Sequence changes in a minibinder against the ribonuclease VapC

The starting design was a helical minibinder of 76 residues, modelled with its first two helices lying against a mostly helical face of the ribonuclease VapC from Halobacteria. All structures and effects on binding were computed, not measured.

Target sequence: MKVFVDTNVFIASITEEPARGEIATELLNENYEFCTSILNLMEIRSVLTKKKRVEQEQVENILTDIYGRVDIYAPEISDQISAYSLQEDTLLYTLDCVLLALAEDVDATMVTFDGELLEHGAIEPAELIE

Starting design: DEKLQRQYNMIIDIAAELDFTGDDMVILAQAVQFLKDVLNEDVLKKIKDAFSKYKNGEIDEEELFEEFGKIYEESQ

On binder helix 1, Y8 and I12 covered a hydrophobic patch around target I38, M42 and Y67. Binder D13 and D19 formed salt bridges with target R45 and K50, respectively. On helix 2, M25 and L28 met target M42, while V26 lay against target T94, L95 and V98. Each candidate was built from the best design so far, termed the reference, and compared with it.

1. Y8R with A16K left the design a far weaker predicted binder. No reliable pose emerged to explain the result. In the reference, binder Y8 lay against target I38, Y67 and I72, and A16 sat by target R45 and K50, which might repel a lysine.

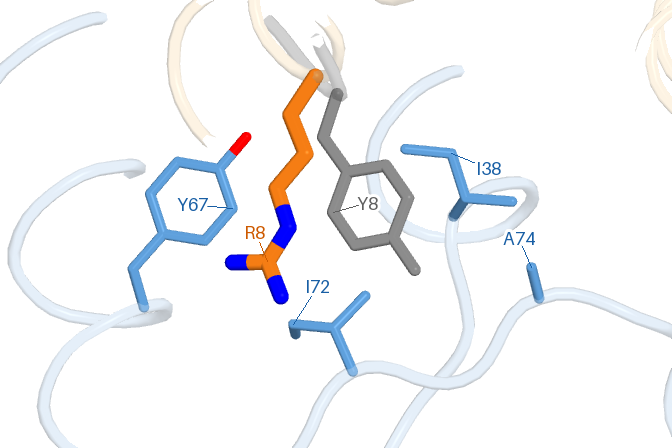
Y8R laid onto the earlier pose, with the old side chain gray, the new one orange, and target I38, Y67, I72 and A74 blue. In every panel, a dashed line is a polar contact in that particular model; the description keeps to bonds found in a majority of the models.

2. The candidate carrying Y8I, N9L, V26E and L28E was predicted to bind far more loosely than the reference. It could not be placed with confidence. Binder V26 and L28 had covered hydrophobic target residues, including L95 and M42, where burying carboxylates would probably be costly.

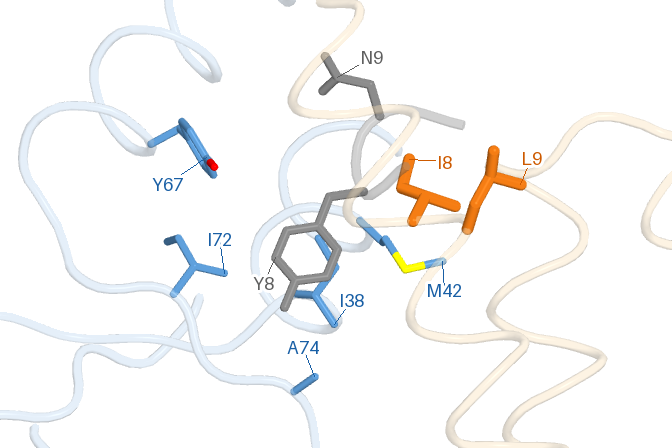
Y8I and N9L, with target I38, M42, Y67, I72 and A74.

3. When D13H, A15V and D23Q were evaluated, modelled binding was far weaker. The binding geometry was unresolved. D13H removed the charge that had paired with target R45, and valine may have been too bulky where A15 met target M42.

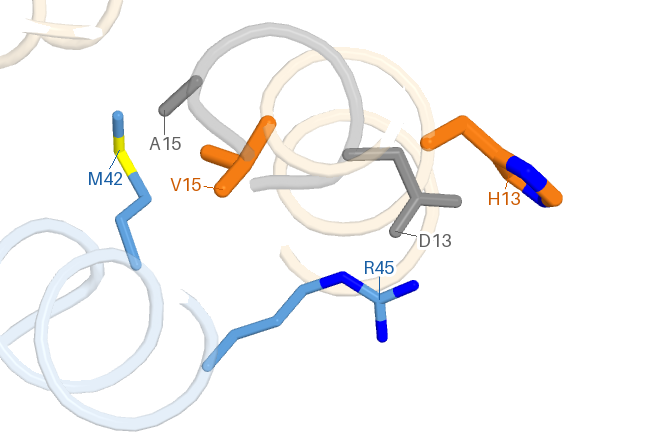
A15V and D13H beside target M42 and R45.

4. N9W, A16E and Q30L gave a large loss in predicted affinity. The pose shifted, and binder W9 lay on target E60, L63 and T64, giving up the hydrogen bond to target Y67. The other changed positions lost hydrogen bonds to target K50 and Y84, and binder I12 left target L63. The new packing apparently could not offset these losses.

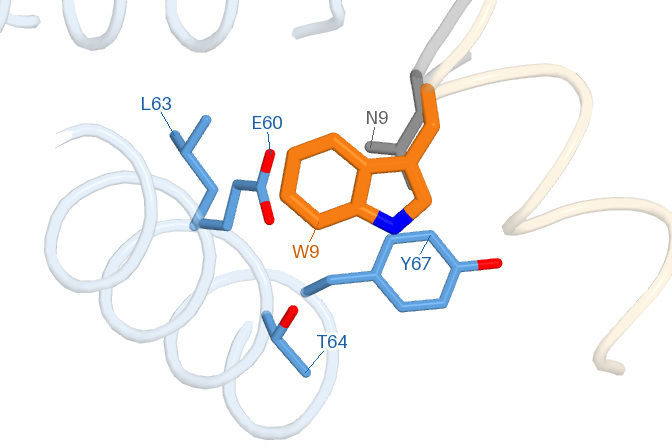
N9W among target E60, L63, T64 and Y67.

5. L4R and Y8F made the design a much weaker binder in the prediction. Binder F8 kept the tyrosine's partners, R4 only grazed target I72, and I12 lost target L63. These modest differences did not account for so large a drop.

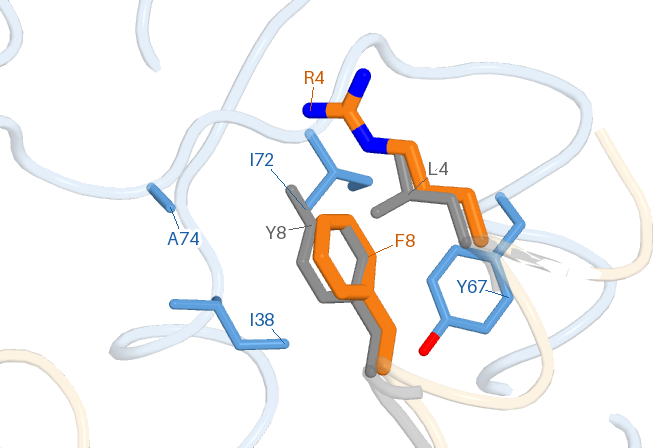
Y8F and L4R, with target I38, Y67, I72 and A74.

6. With L4R, Q5E and F20L, binding was expected to be tighter, and this candidate became the reference. Binder E5 still rested on target Y67, while R4 and L20 made no lasting contact. Elsewhere, binder I11 reached target I38 and D23 hydrogen-bonded to target T94, although D13 neared the like-charged target E60. The benefit may therefore have been indirect. The presence of L4R here also pointed to Y8F as the likelier liability in candidate 5.

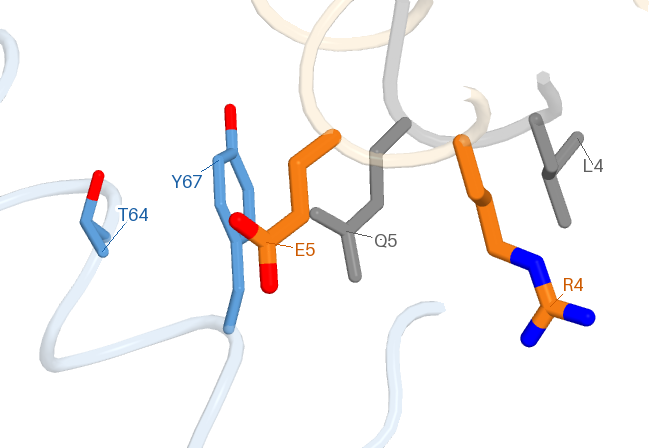
Q5E and L4R, with target T64 and Y67.

7. Evaluation of Y8F, N9T and I11H predicted far weaker binding than for the new reference. No dependable pose was found. All three binder positions had touched target I38 or Y67, so the changes may have disturbed that patch from several sides.

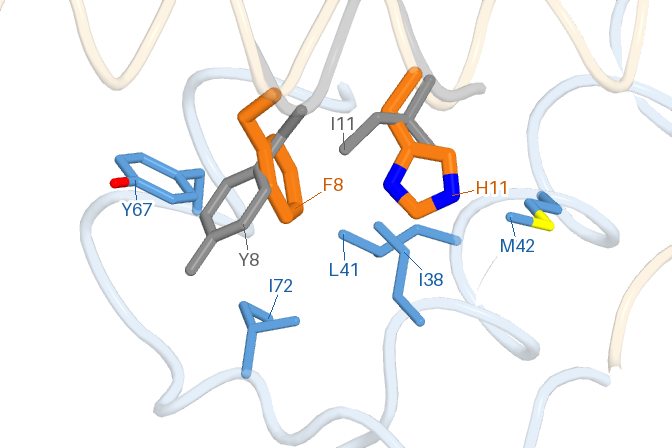
Y8F and I11H, with target I38, L41, M42, Y67 and I72.

8. Y8Q, M25F and Q30S lowered predicted affinity sharply. The complex was too uncertain to interpret. Possible causes included removal of the ring at binder position 8, crowding of target M42 and E43 by phenylalanine, and a serine too short to reach target Q80.

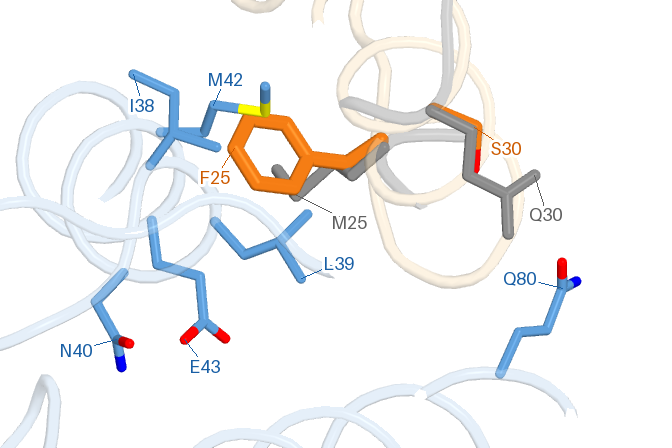
M25F and Q30S laid onto the earlier pose, with target I38, L39, N40, M42, E43 and Q80.

9. E5I, Y8E, I11V and A29V produced a far weaker predicted binder. The three new aliphatic residues kept their predecessors' partners. Binder E8 touched target I38 and hydrogen-bonded to target Y67 but no longer packed against Y67 or I72, and binder N9 lost its hold on Y67. A carboxylate was probably a poor replacement for a ring on this hydrophobic surface.

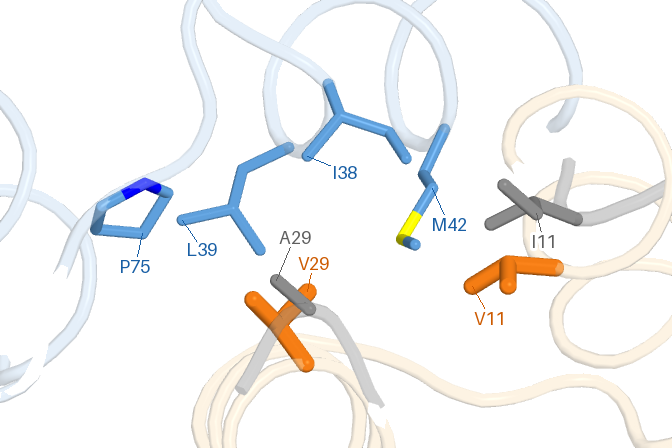
A29V and I11V, with target I38, L39, M42 and P75.

10. The candidate with A15G, D23E, V26I and Q30M was computed to bind much more loosely. Its placement was unreliable. Glycine removed the methyl group that had touched target M42 and may have loosened helix 1, while D23E and Q30M altered side chains that had hydrogen-bonded to target T94 and Q80.

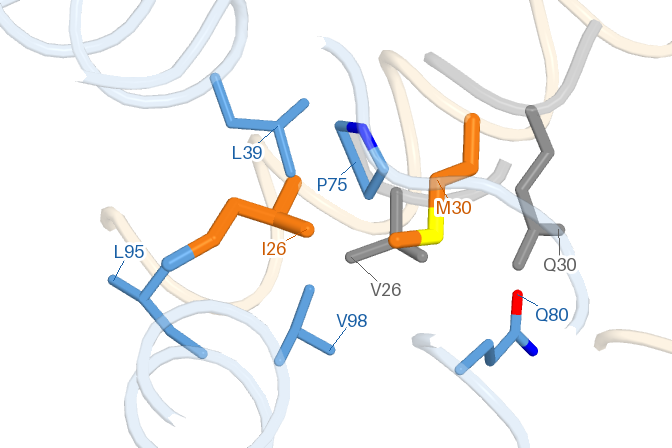
V26I and Q30M, with target L39, P75, Q80, L95 and V98.

11. When E5R and Y8I were evaluated, the design was predicted to bind more weakly. Both positions kept their partners, and binder D1 and R4 gained hydrogen bonds to target Y67 and I72, respectively. Binder N9, however, lost contact with target Y67, which suggested that helix 1 sat differently around the smaller, branched residue.

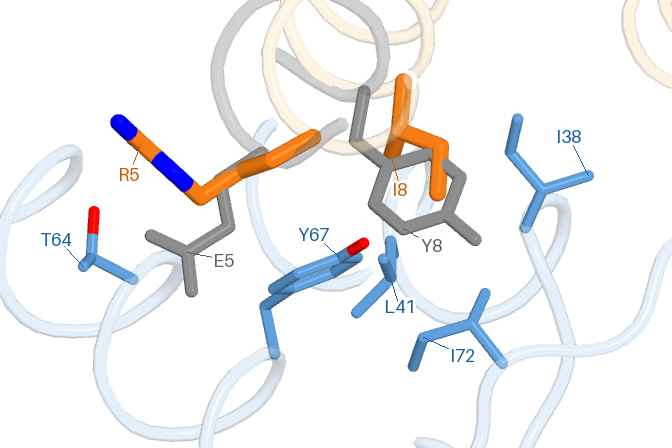
Y8I and E5R, with target I38, L41, T64, Y67 and I72.

12. D23Y and A29R brought a steep fall in predicted affinity. No credible pose remained. Binder A29 had been tucked against target L39 and P75, probably with too little room for arginine, and D23Y replaced the hydrogen-bond partner of target T94.

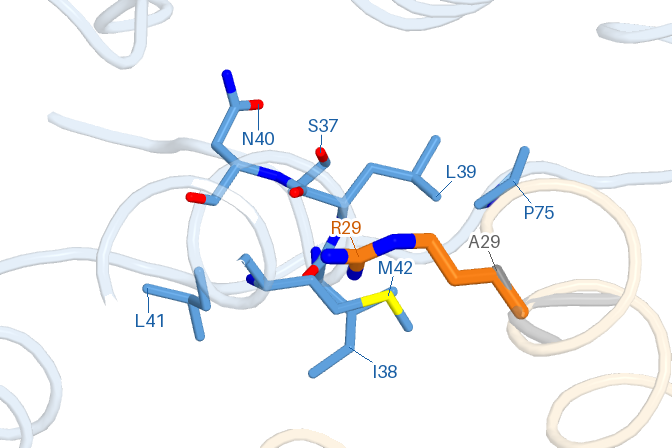
A29R laid onto the earlier pose, with target S37 through M42 and P75.

13. E5P, A16T and Q33K left a much weaker binder in the model. The pose was uncertain, so the cause stayed open. Proline may have distorted binder helix 1 near target Y67, and any attraction between K33 and target E76 was insufficient to rescue the combination.

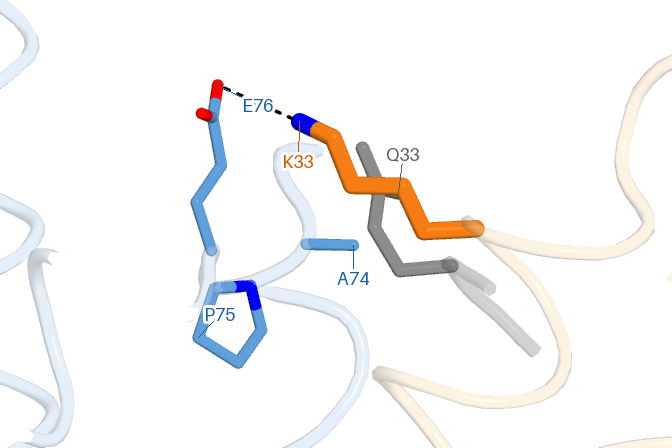
Q33K beside target A74, P75 and E76.

14. With N9F, I12V, K45L and F51M, the candidate was predicted to bind more tightly and became the reference. Binder F9 traded a hydrogen bond to target Y67 for broader packing across target L63, T64 and Y67. Binder V12 lost target I38 but kept L41, M42 and R45. Binder E5 gained a backbone hydrogen bond with target Y67, and D13 no longer lay near target E60. The aromatic packing was a plausible contributor but was not isolated, and the two helix 3 changes made no persistent target contact.

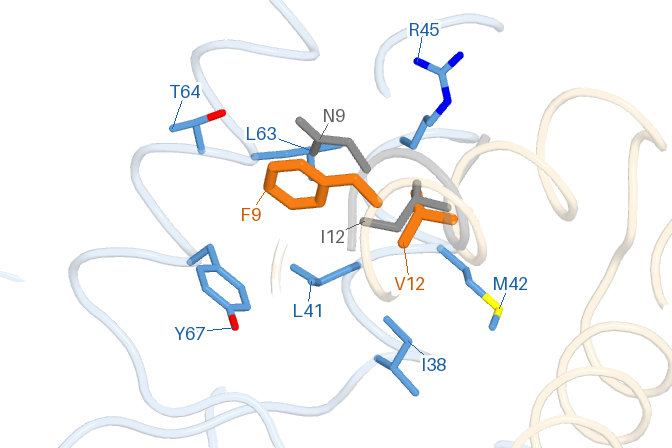
I12V and N9F, with target I38, L41, M42, R45, L63, T64 and Y67.

15. Evaluated together, E5R, Y8Q, F9M and D13F gave far weaker modelled binding. Binder M9 only brushed the target, F13 could not maintain the salt bridge to target R45, and Q8 lost target I72 while hydrogen-bonding to target Y67. Losses of packing and charge pairing probably compounded one another.

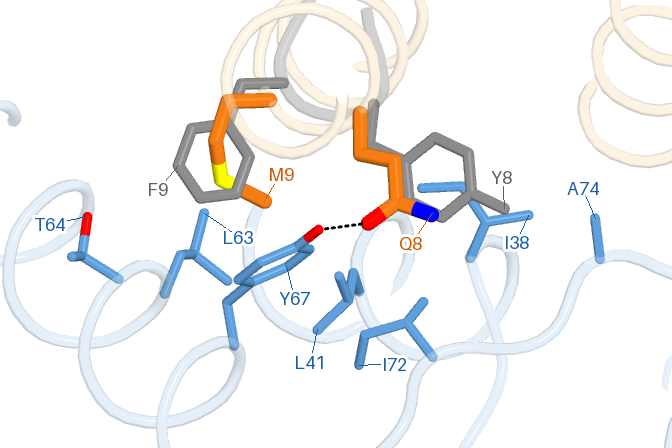
Y8Q and F9M, with target I38, L41, L63, T64, Y67, I72 and A74.

16. I11Q and F34I yielded a gain in predicted affinity, and both were carried into the reference. Binder Q11 settled against target I38, which I11 had by then only skimmed. Binder I34 made a glancing contact with target I77, and A29 eased away from target L39. These small shifts did not clearly explain the gain.

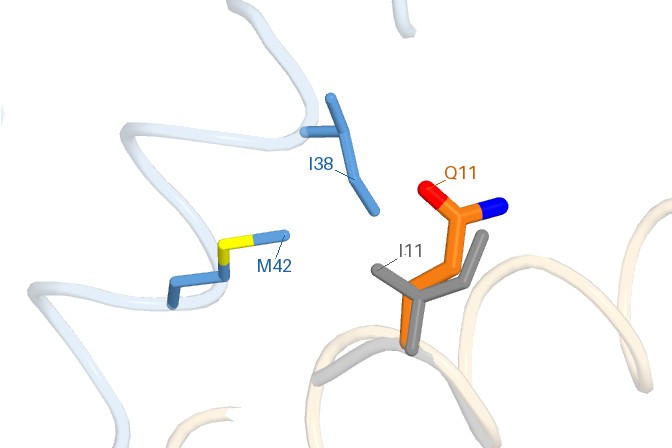
I11Q beside target I38 and M42.

17. Y8R, A29V, Q30E and Q33L left an about equally good predicted binder, and the reference was retained. Binder R8 lay along target I38 and Y67 and hydrogen-bonded to the backbone of target I72. Binder V29 packed against target L39 and P75, and K36 paired with target E76. These gains apparently balanced the loss of contacts from binder positions 4, 9, 11 and 30 to target I72, T64, I38 and Q80, respectively. Y8R was thus tolerated in this setting, despite the result of candidate 1.

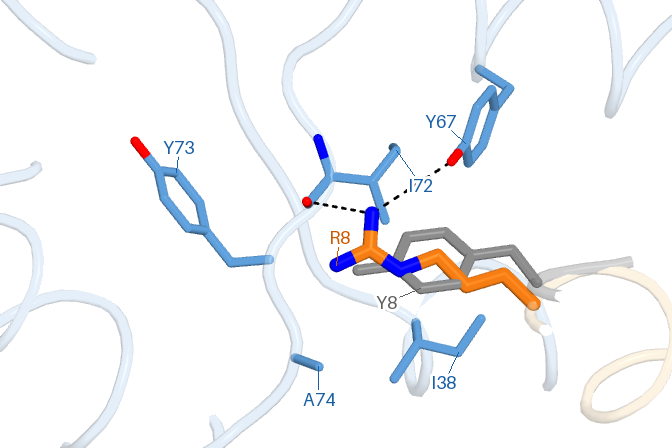
Y8R, with target I38, Y67, I72, Y73 and A74.

The best design overall was candidate 16, which carried L4R, Q5E, N9F, I11Q, I12V, F20L, F34I, K45L and F51M. Its interface was modelled with confidence, and its predicted binding was far better than that of the starting design.

Final design: DEKRERQYFMQVDIAAELDLTGDDMVILAQAVQILKDVLNEDVLLKIKDAMSKYKNGEIDEEELFEEFGKIYEESQ

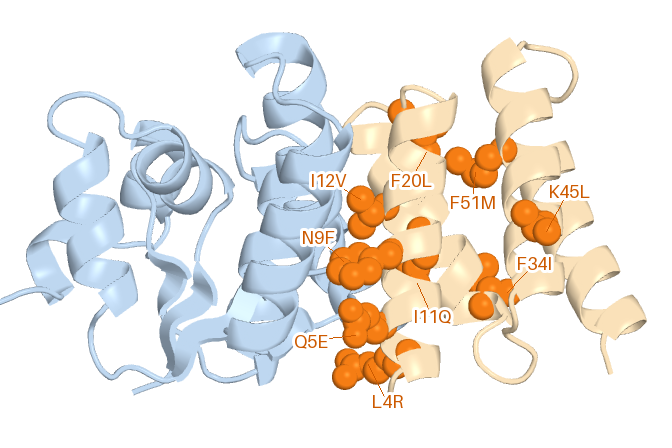
The final complex, with the target pale blue, the binder pale orange and side chains that differ from the start as orange spheres.

Because changes always came in groups, preferences at single positions remained inferences. On binder helix 1, the predictions favored tyrosine at 8 and phenylalanine at 9, spanning target I38, L63, T64, Y67 and I72. They also favored an aliphatic residue at 12 and alanines at 15 and 16, close against target M42 and R45, with aspartates at 13 and 19 to pair with target R45 and K50. On helix 2, the favored design kept hydrophobic M25, V26 and L28 over target M42, L95 and V98, with polar D23 and Q30 hydrogen-bonding to target T94, Q80 and Y84.

The predictions disfavored combinations that put acids at binder positions 8, 26 or 28, a charge at 16 or arginine at 29, or that removed the aspartate at 13. Every replacement of binder Y8 accompanied weaker predicted binding, except in one candidate where arginine supplied both packing and a hydrogen bond to the target backbone.